# Designing a nanobody against ribonuclease VapC

The target is VapC from Alphaproteobacteria, a ribonuclease of a family known from bacterial toxin–antitoxin systems. The binding site combines its N-terminus with nearby loops, helices and strands, offering nonpolar side chains, exposed backbone and a few charges.

Target sequence: MILLDTDAVSNESKRVPDPNAAAWLASQVDGTLFLSVVTIDEIEYGIAKISKSGKEVAAQKLCAWRDGLVHRFSSRILPVTIEVSKRCGRLRAELGHGGYDILIAATAIEHGLVVATRNMKHFGPTGVSLVNPWT

Starting nanobody sequence: QVQLQESGGGLVQAGGSLRLSCTYSGQSSENSPMGWFRQAPGKERETVATIFKKGRPTQYADAVKGRFTISRDNAKDTVYLEMNSLKPEDTAVYYCASTSPGRTGTASVNWGQGTQVTVSS

A model of the two together, with the target as the first chain:
């Protein structure tokens, strides 16, 4: 089972999606794919910035896409639990820095998931198992 | 490499029950999620149920909720699917799936060979 990072799931919302990542995602059985609530946070941040810049039509299209994503994944959107938070804290101490990538990695490690990402340098030091859909 | 072997399929009358088993071997699976999937002739492979080692989250397809139960025995490296109140629509090849770990971008979902379940009316 695979935890998609934000870039991997957001590829389908782009004006010109990357064809390798799109083909990889289309080849997966849907029930093998998971999201983190952190990805929902990042998507909402992006929508709010677009709306704040006055691009309301674009923001509404992304809202519709986000709502469809939440419906599609439903129970496959994983929360940040106490155990995930503890793991994240340990990883941040070991690596000397933090960020949403560490929360995603901690979620994946806690549940034995593979992270699908192109950001191999960000995730590699966490020790999480990886796949890169762009290659 | 992770190897998965399904068993317990067969022919059963509608309303009957089966228990499928999937034995996991190769690299350690203790934290790996596992699942049951099925493919009927001419259809795409679909989710039946998934389970984390710690039992969360467990998902079931709407068509099987209340009838099927996924469970695992980590001491035996085995995942189970208890199938009750079977319907002809449950006829399919049932596949077990897990994930092979990989730190260099080579991790993947791995599938068993499948076990046939046939439900006659």
């Amino acid at each position: 089972m695979i935890l998609l990072d934000t870039d991997a799931v957001s590829n389908e919302s782009k004006r010109v999606p990357d064809p390798n990542a799109a083909a990889w995602l289309a080849s997966q059985v849907d029930g093998t794919l998971f999201l983190s609530v952190v990805t929902i946070d990042e998507i909402e941040y992006g929508i709010a910035k677009i709306s704040k810049s006055g691009k309301e039509v674009a923001a509404q299209k992304l809202c519709a896409w986000r709502d469809g994503l939440v419906h599609r994944f439903s129970s496959r959107i994983l929360p940040v639990t106490i155990e995930v938070s503890k793991r994240c804290g340990r990883l941040r101490a070991e690596l000397g820095h933090g960020g949403y990538d560490i929360l995603i990695a901690a979620t994946a490690i806690e549940h034995g998931l593979v992270v699908a990402t192109r950001n191999m340098k960000h995730f590699g030091p966490t020790g999480v198992s990886l796949v890169n859909p762009w290659t | 490499q992770v190897q998965l072997q399904e068993s317990g399929g067969g022919l059963v009358q509608a309303g009957g029950s089966l228990r499928l088993s999937c034995t996991y071997s190769g690299q350690s699976s203790e934290n790996s999620p596992m699942g049951w999937f099925r493919q009927a002739p001419g259809k795409e492979r679909e989710t039946v149920a998934t389970i984390f080692k710690k039992g969360r989250p467990t998902q079931y397809a709407d068509a099987v909720k209340g009838r099927f139960t996924i469970s695992r025995d980590n001491a035996k490296d085995t995942v189970y699917l208890e199938m009750n109140s079977l319907k002809p629509e449950d006829t399919a090849v049932y596949y077990c799936a897990s994930t092979s770990p990989g730190r260099t971008g080579t991790a993947s979902v791995n599938w068993g060979q499948g076990t046939q379940v046939t439900v006659s009316s």

Residues are numbered sequentially along each chain, not by an antibody scheme. The starting binder meets the target with its three binding loops, CDR1, CDR2 and CDR3, and with part of its framework. All structures and binding effects here are computed, and experiments would be needed to confirm them.

1. What happens on changing asparagine 31 to alanine in CDR1 and phenylalanine 52 to leucine in CDR2? The pair is predicted to weaken binding relative to the starting design. Asn31 only grazes the target's His111 and Gly112, and alanine makes no lasting contact. Leu52 keeps the ring's target partners, Phe34, Leu78 and His111, but the binder's Thr106 and Ala107 lose their backbone hydrogen bonds to the target's Leu130. Those losses may matter, though neither edit can be singled out.

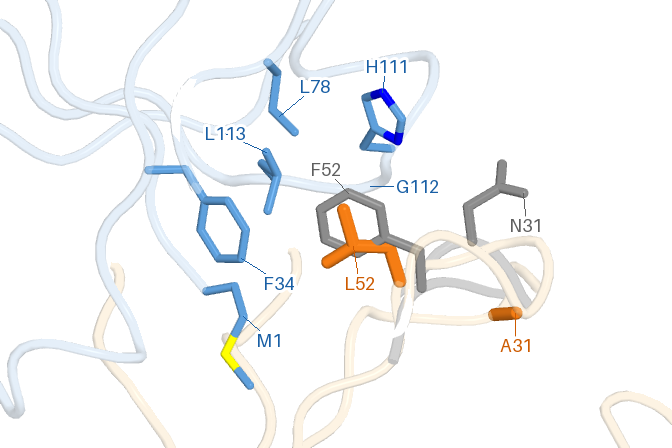
Phenylalanine 52 to leucine and asparagine 31 to alanine, with old side chains gray, new ones orange, and target residues including Phe34, His111 and Gly112 blue. These views use one predicted model apiece and draw its polar contacts as dashes; the text goes by what most predictions agree on, which may be fewer bonds.

2. How does phenylalanine 52 to leucine fare alongside alanine 97 to isoleucine in CDR3? Predicted affinity decreases sharply. Ile97 rests against the target's Met1, which alanine only brushes, while Leu52 keeps the same neighbours. The binder's framework residue Phe37 loses contact with that methionine, suggesting that added bulk at 97 disturbs existing packing.

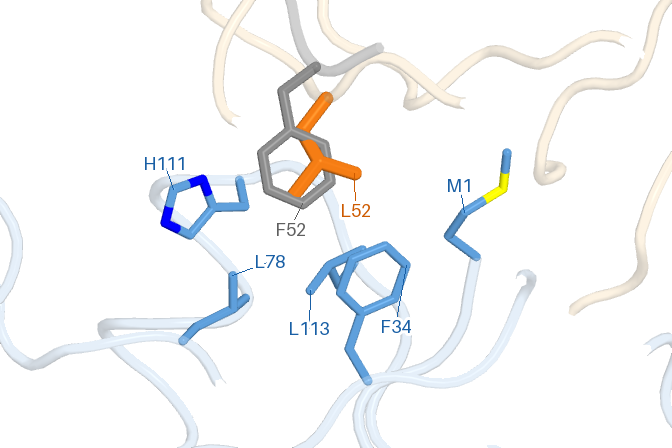
Phenylalanine 52 to leucine, beside the target's Phe34, Leu78 and His111.

3. What does serine 32 to tyrosine do in CDR1? It scores below the starting design, which remains the running best. The large aromatic side chain lies against the target's Gly112, where serine makes only a glancing contact. Nothing else is visibly lost, so the contacts do not explain the decline.

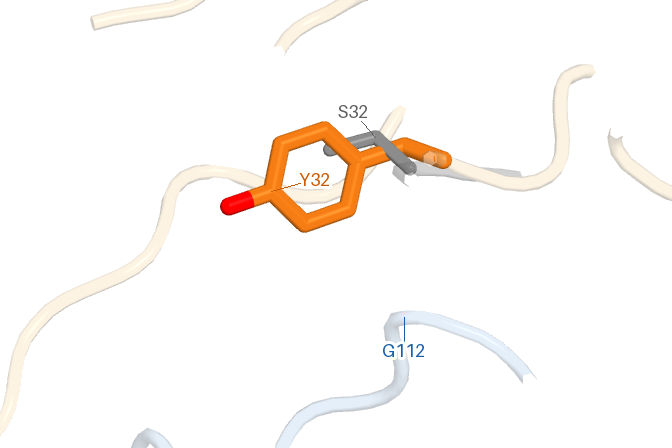
Serine 32 to tyrosine, with the target's Gly112.

4. What if phenylalanine 52 to leucine is paired with arginine 103 to lysine in CDR3? This is predicted to impair binding. Lysine keeps the positive charge but gives up arginine's faint contacts with the target's Gly127, Val128 and Leu130. The binder's Gly102 and Thr106 also lose backbone hydrogen bonds to Leu130. Leu52 again retains its partners, and the cost could come from either edit.

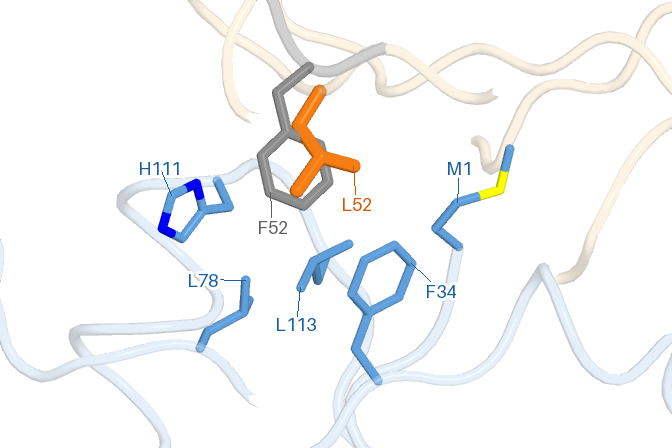
Phenylalanine 52 to leucine, among the target's Phe34, Leu78, His111 and Leu113.

5. What follows from changing proline 33 to alanine in CDR1? Predicted affinity increases greatly, and this becomes the running best. Proline sits against the target's Met1, Gly112 and Leu113, but its backbone nitrogen has no hydrogen to donate. Alanine has one, and it forms a backbone hydrogen bond with Gly112 while still touching Met1. The binder's Lys53 also gains a backbone bond with the target's His111. This pairing of main chains probably accounts for the gain.

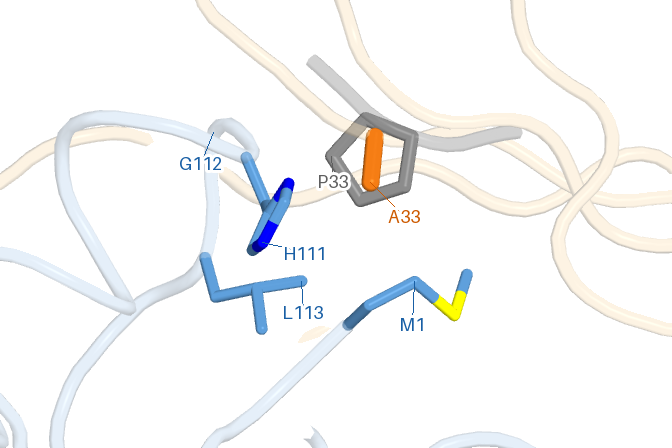
Proline 33 to alanine, near the target's Met1, His111, Gly112 and Leu113.

6. With Ala33 carried forward, what does glutamine 59 to phenylalanine do in CDR2? Predicted affinity is essentially unchanged, and the edit is not kept. Glutamine hydrogen-bonds to the backbone of the target's Gly31 and leans on its Arg76, whereas the new ring meets the target's Phe34. A polar contact seems to be traded for a nonpolar one of similar worth.

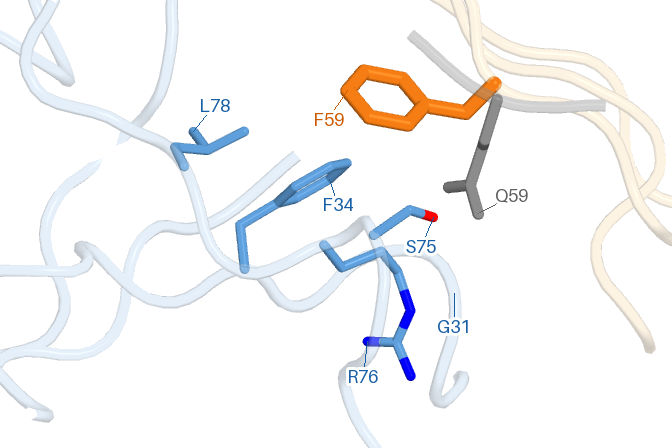
Glutamine 59 to phenylalanine, with the target's Gly31, Phe34 and Arg76.

7. How do alanine 97 to lysine and serine 98 to leucine work together in CDR3? The variant scores far below the running best. Both original residues are small and lie just within reach of the target's Met1. The variant cannot be placed reliably on the target, so its contacts are unknown. Crowding or a poorly accommodated charge is a plausible cause.

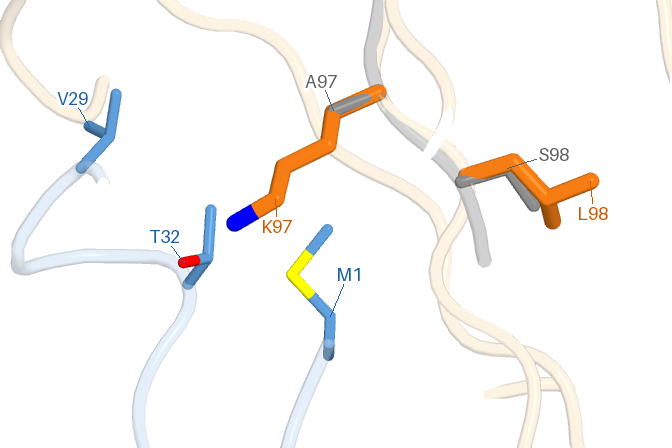
Alanine 97 to lysine and serine 98 to leucine, overlaid on the earlier design's pose near the target's Met1, Val29 and Thr32.

8. What is the effect of threonine 99 to proline in CDR3? It is predicted to strengthen binding and joins Ala33 in the running best. Threonine hydrogen-bonds to the backbone of the target's Met1 and touches its Val114. Proline gives up that bond but nestles against both residues, and the binder's Val109 now reaches Met1 too. The nonpolar ring probably suits this hydrophobic patch, and it may also steady the loop.

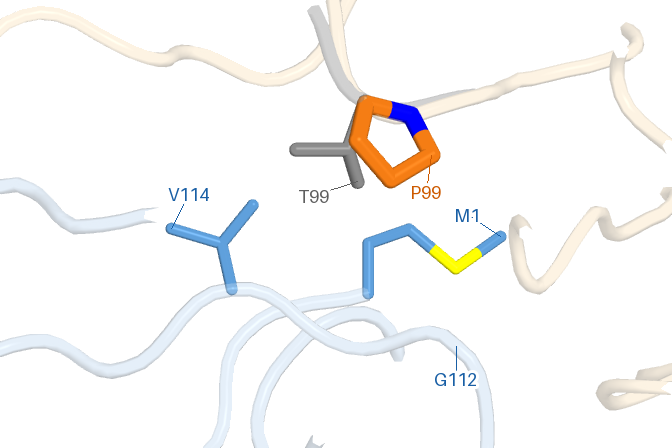
Threonine 99 to proline, beside the target's Met1, Gly112 and Val114.

9. What comes of serine 32 to glycine in CDR1 with lysine 53 to asparagine in CDR2? The design is predicted to bind much more weakly. Position 32 only skims the target's Gly112 either way. Asn53 still touches the target's His111 and Gly112, but lacks lysine's contact with Glu110 and its backbone bond with His111. Removing a positive charge near the target's Arg87 apparently fails to offset those losses, or the flexibility that glycine adds.

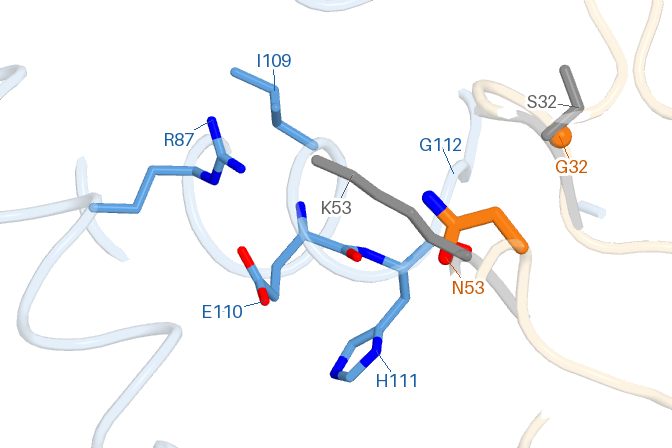
Lysine 53 to asparagine and serine 32 to glycine, with the target's Arg87, Glu110, His111 and Gly112.

10. What about serine 32 to tyrosine together with proline 57 to lysine in CDR2? The pair is predicted to improve binding, and both edits are carried forward. Tyr32 lightly touches the target's Ser129 as well as Gly112. Lys57 brushes the target's Leu78, Pro79 and His111, where proline has no stable contact, and the binder's Arg56 gains a salt bridge with the target's Glu110. Replacing proline may let CDR2 adjust, but tyrosine has been tried alone only in an earlier design, so neither edit can take the credit.

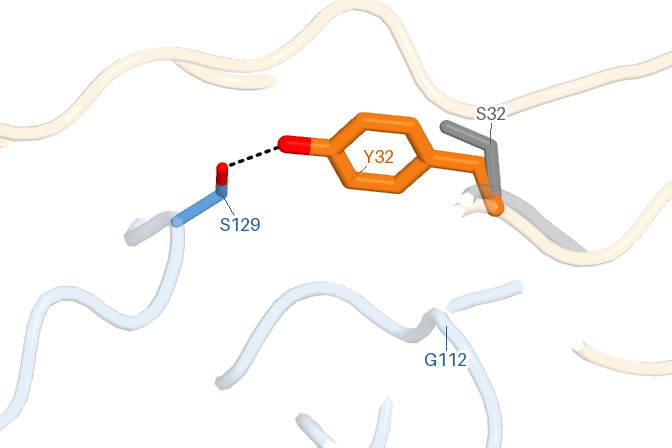
Serine 32 to tyrosine, near the target's Gly112 and Ser129.

11. How does the design respond to phenylalanine 52 to isoleucine plus alanine 97 to glutamate? Its predicted affinity decreases steeply. Phe52 now lies against the target's Phe34, His111 and Leu113, and isoleucine keeps only His111. The binder's Lys53 loses hydrogen bonds to the target backbone at Ile109 and His111. Glu97 gains one to the backbone of the target's Met1, but brings a charge into largely nonpolar surroundings. Either edit could be costly.

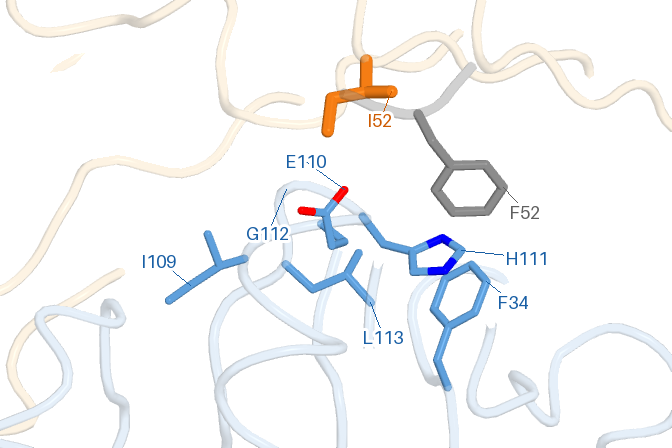
Phenylalanine 52 to isoleucine, among the target's Phe34, His111 and Leu113.

12. What does alanine 97 to arginine do on its own? It is predicted to impair binding severely. In place of alanine's slight contact with the target's Met1, arginine hydrogen-bonds to the target's Gln28 and Thr32. However, the binder's Pro99 and Val109 come away from Met1, and its Gly105 loses a backbone bond with the target's Asn132. The long, charged side chain appears to displace CDR3 contacts worth more than those it adds.

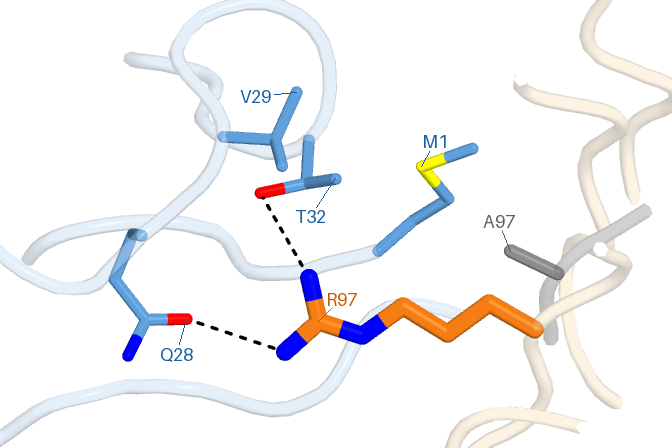
Alanine 97 to arginine, with the target's Met1, Gln28, Val29 and Thr32.

13. What happens with glycine 35 to leucine in CDR1 and phenylalanine 52 to valine? The result scores far below the running best. Gly35 sits at the edge of the target's Met1, where leucine may not fit, and valine offers much less surface than the ring it replaces. These explanations stay tentative, because no dependable bound arrangement emerges for the variant.

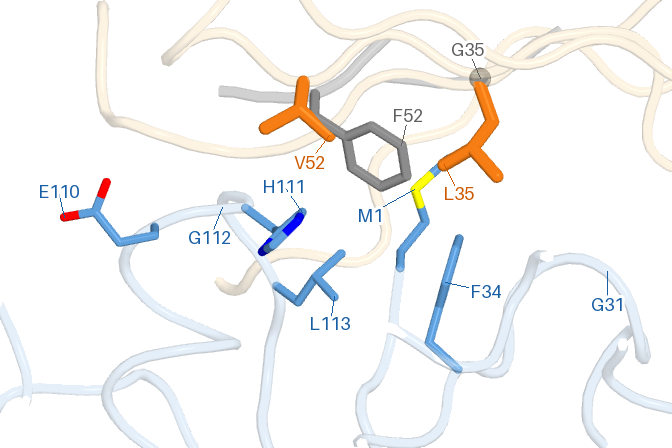
Phenylalanine 52 to valine and glycine 35 to leucine, overlaid on the earlier design's pose near the target's Met1, Phe34 and His111.

14. What if the earlier CDR1 edit is reversed, changing alanine 33 to proline? The reversal is predicted to weaken binding. Proline presses against the target's Met1 and Gly112, but the backbone bond with Gly112 disappears, as does the one between the binder's Lys53 and the target's His111. These are the bonds gained in round 5, which supports the idea that backbone pairing matters here.

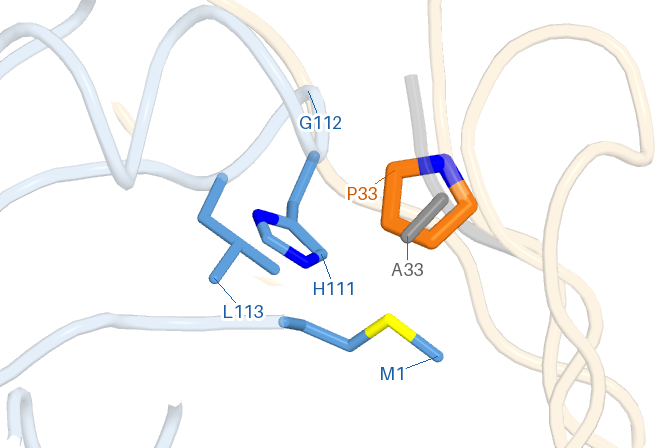
Alanine 33 to proline, beside the target's Met1, His111, Gly112 and Leu113.

15. How does alanine 33 to asparagine compare? This variant is predicted to bind more weakly than the running best. Asparagine keeps the backbone bond with the target's Gly112, adds a hydrogen bond to its Met1 backbone and touches its Leu113. Yet the binder's Phe52 loses Leu113, and its Gly105 and Thr106 lose backbone bonds with the target's Asn132 and Leu130. A free backbone donor therefore seems insufficient, and small size probably matters too.

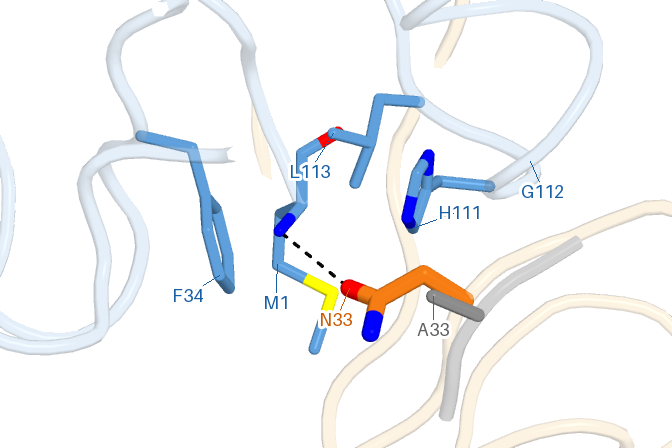
Alanine 33 to asparagine, near the target's Met1, Gly112 and Leu113.

16. What results from threonine 50 to asparagine in CDR2? It scores about level with the running best, so threonine stays. Threonine grazes the target's Phe34, and asparagine grazes both that ring and the target's Met1. The binder's Phe37 loses contact with the target's Val29 at no evident cost. Neither polar side chain at 50 appears to contribute much.

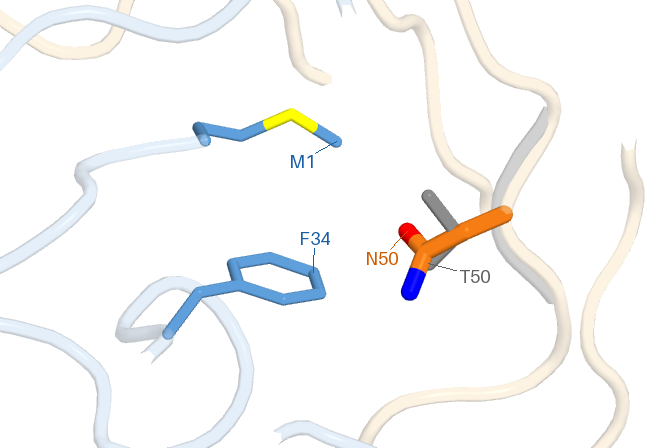
Threonine 50 to asparagine, with the target's Met1 and Phe34.

17. What does arginine 56 to lysine do in CDR2? Predicted affinity stays about the same, and arginine is retained. Lysine is also positive, but it loses the salt bridge with the target's Glu110 and finds no steady partner. The bridge may be worth little, as is common for charge pairs exposed to water, so it is a doubtful explanation for round 10.

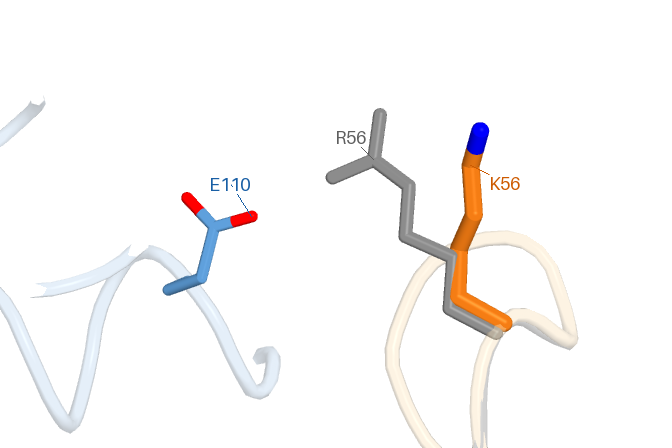
Arginine 56 to lysine, with the target's Glu110.

The best design overall comes from round 10 and is predicted to bind far more tightly than the start. It carries serine 32 to tyrosine, proline 33 to alanine, proline 57 to lysine and threonine 99 to proline, and its interface is modelled with confidence.

Final nanobody sequence: QVQLQESGGGLVQAGGSLRLSCTYSGQSSENYAMGWFRQAPGKERETVATIFKKGRKTQYADAVKGRFTISRDNAKDTVYLEMNSLKPEDTAVYYCASPSPGRTGTASVNWGQGTQVTVSS

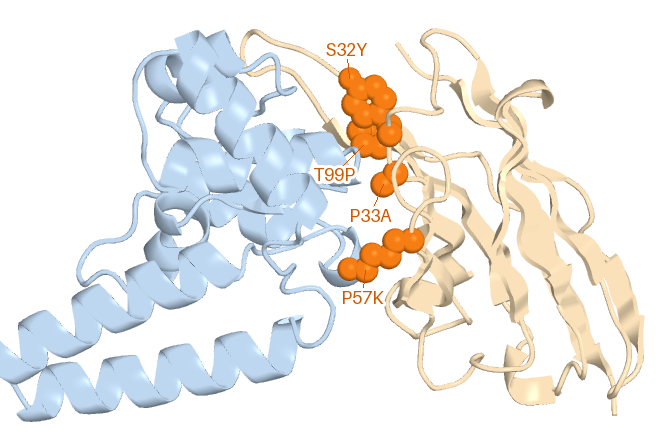
The whole final complex, with the target pale blue, the binder pale orange and the side chains that differ from the start as orange spheres.

Against this target, the predictions favor backbone pairing around a nonpolar centre. Binder position 33 does best with a small residue that can donate a backbone hydrogen bond to the target's Gly112, and alanine outperforms both proline and asparagine. The binder's Lys53 pairs with the target's His111, while binder residues 105 to 107 pair with the target's Leu130 and Asn132. Losing such bonds often accompanies weaker predicted binding, even when new contacts appear.

For packing, the predictions favor proline at binder position 99, against the target's Met1 and Val114. The binder's Phe37, Val109 and Trp111, never edited, supply further hydrophobic contact around the target's Met1, Val29 and Thr32. An aromatic ring at binder position 52 is the safer choice, since every design with a smaller aliphatic residue there scores lower, although each also carries another edit. Tyr32 and Lys57 are favored as a pair, and binder positions 50, 56 and 59 tolerate the replacements tried.

The clearest thing to avoid is a large or charged side chain at binder position 97. Every design replacing that alanine is predicted to bind much more weakly, including the one with arginine alone. The predictions favor keeping this position small, leaving room for the target's Met1 and the nonpolar side chains around it.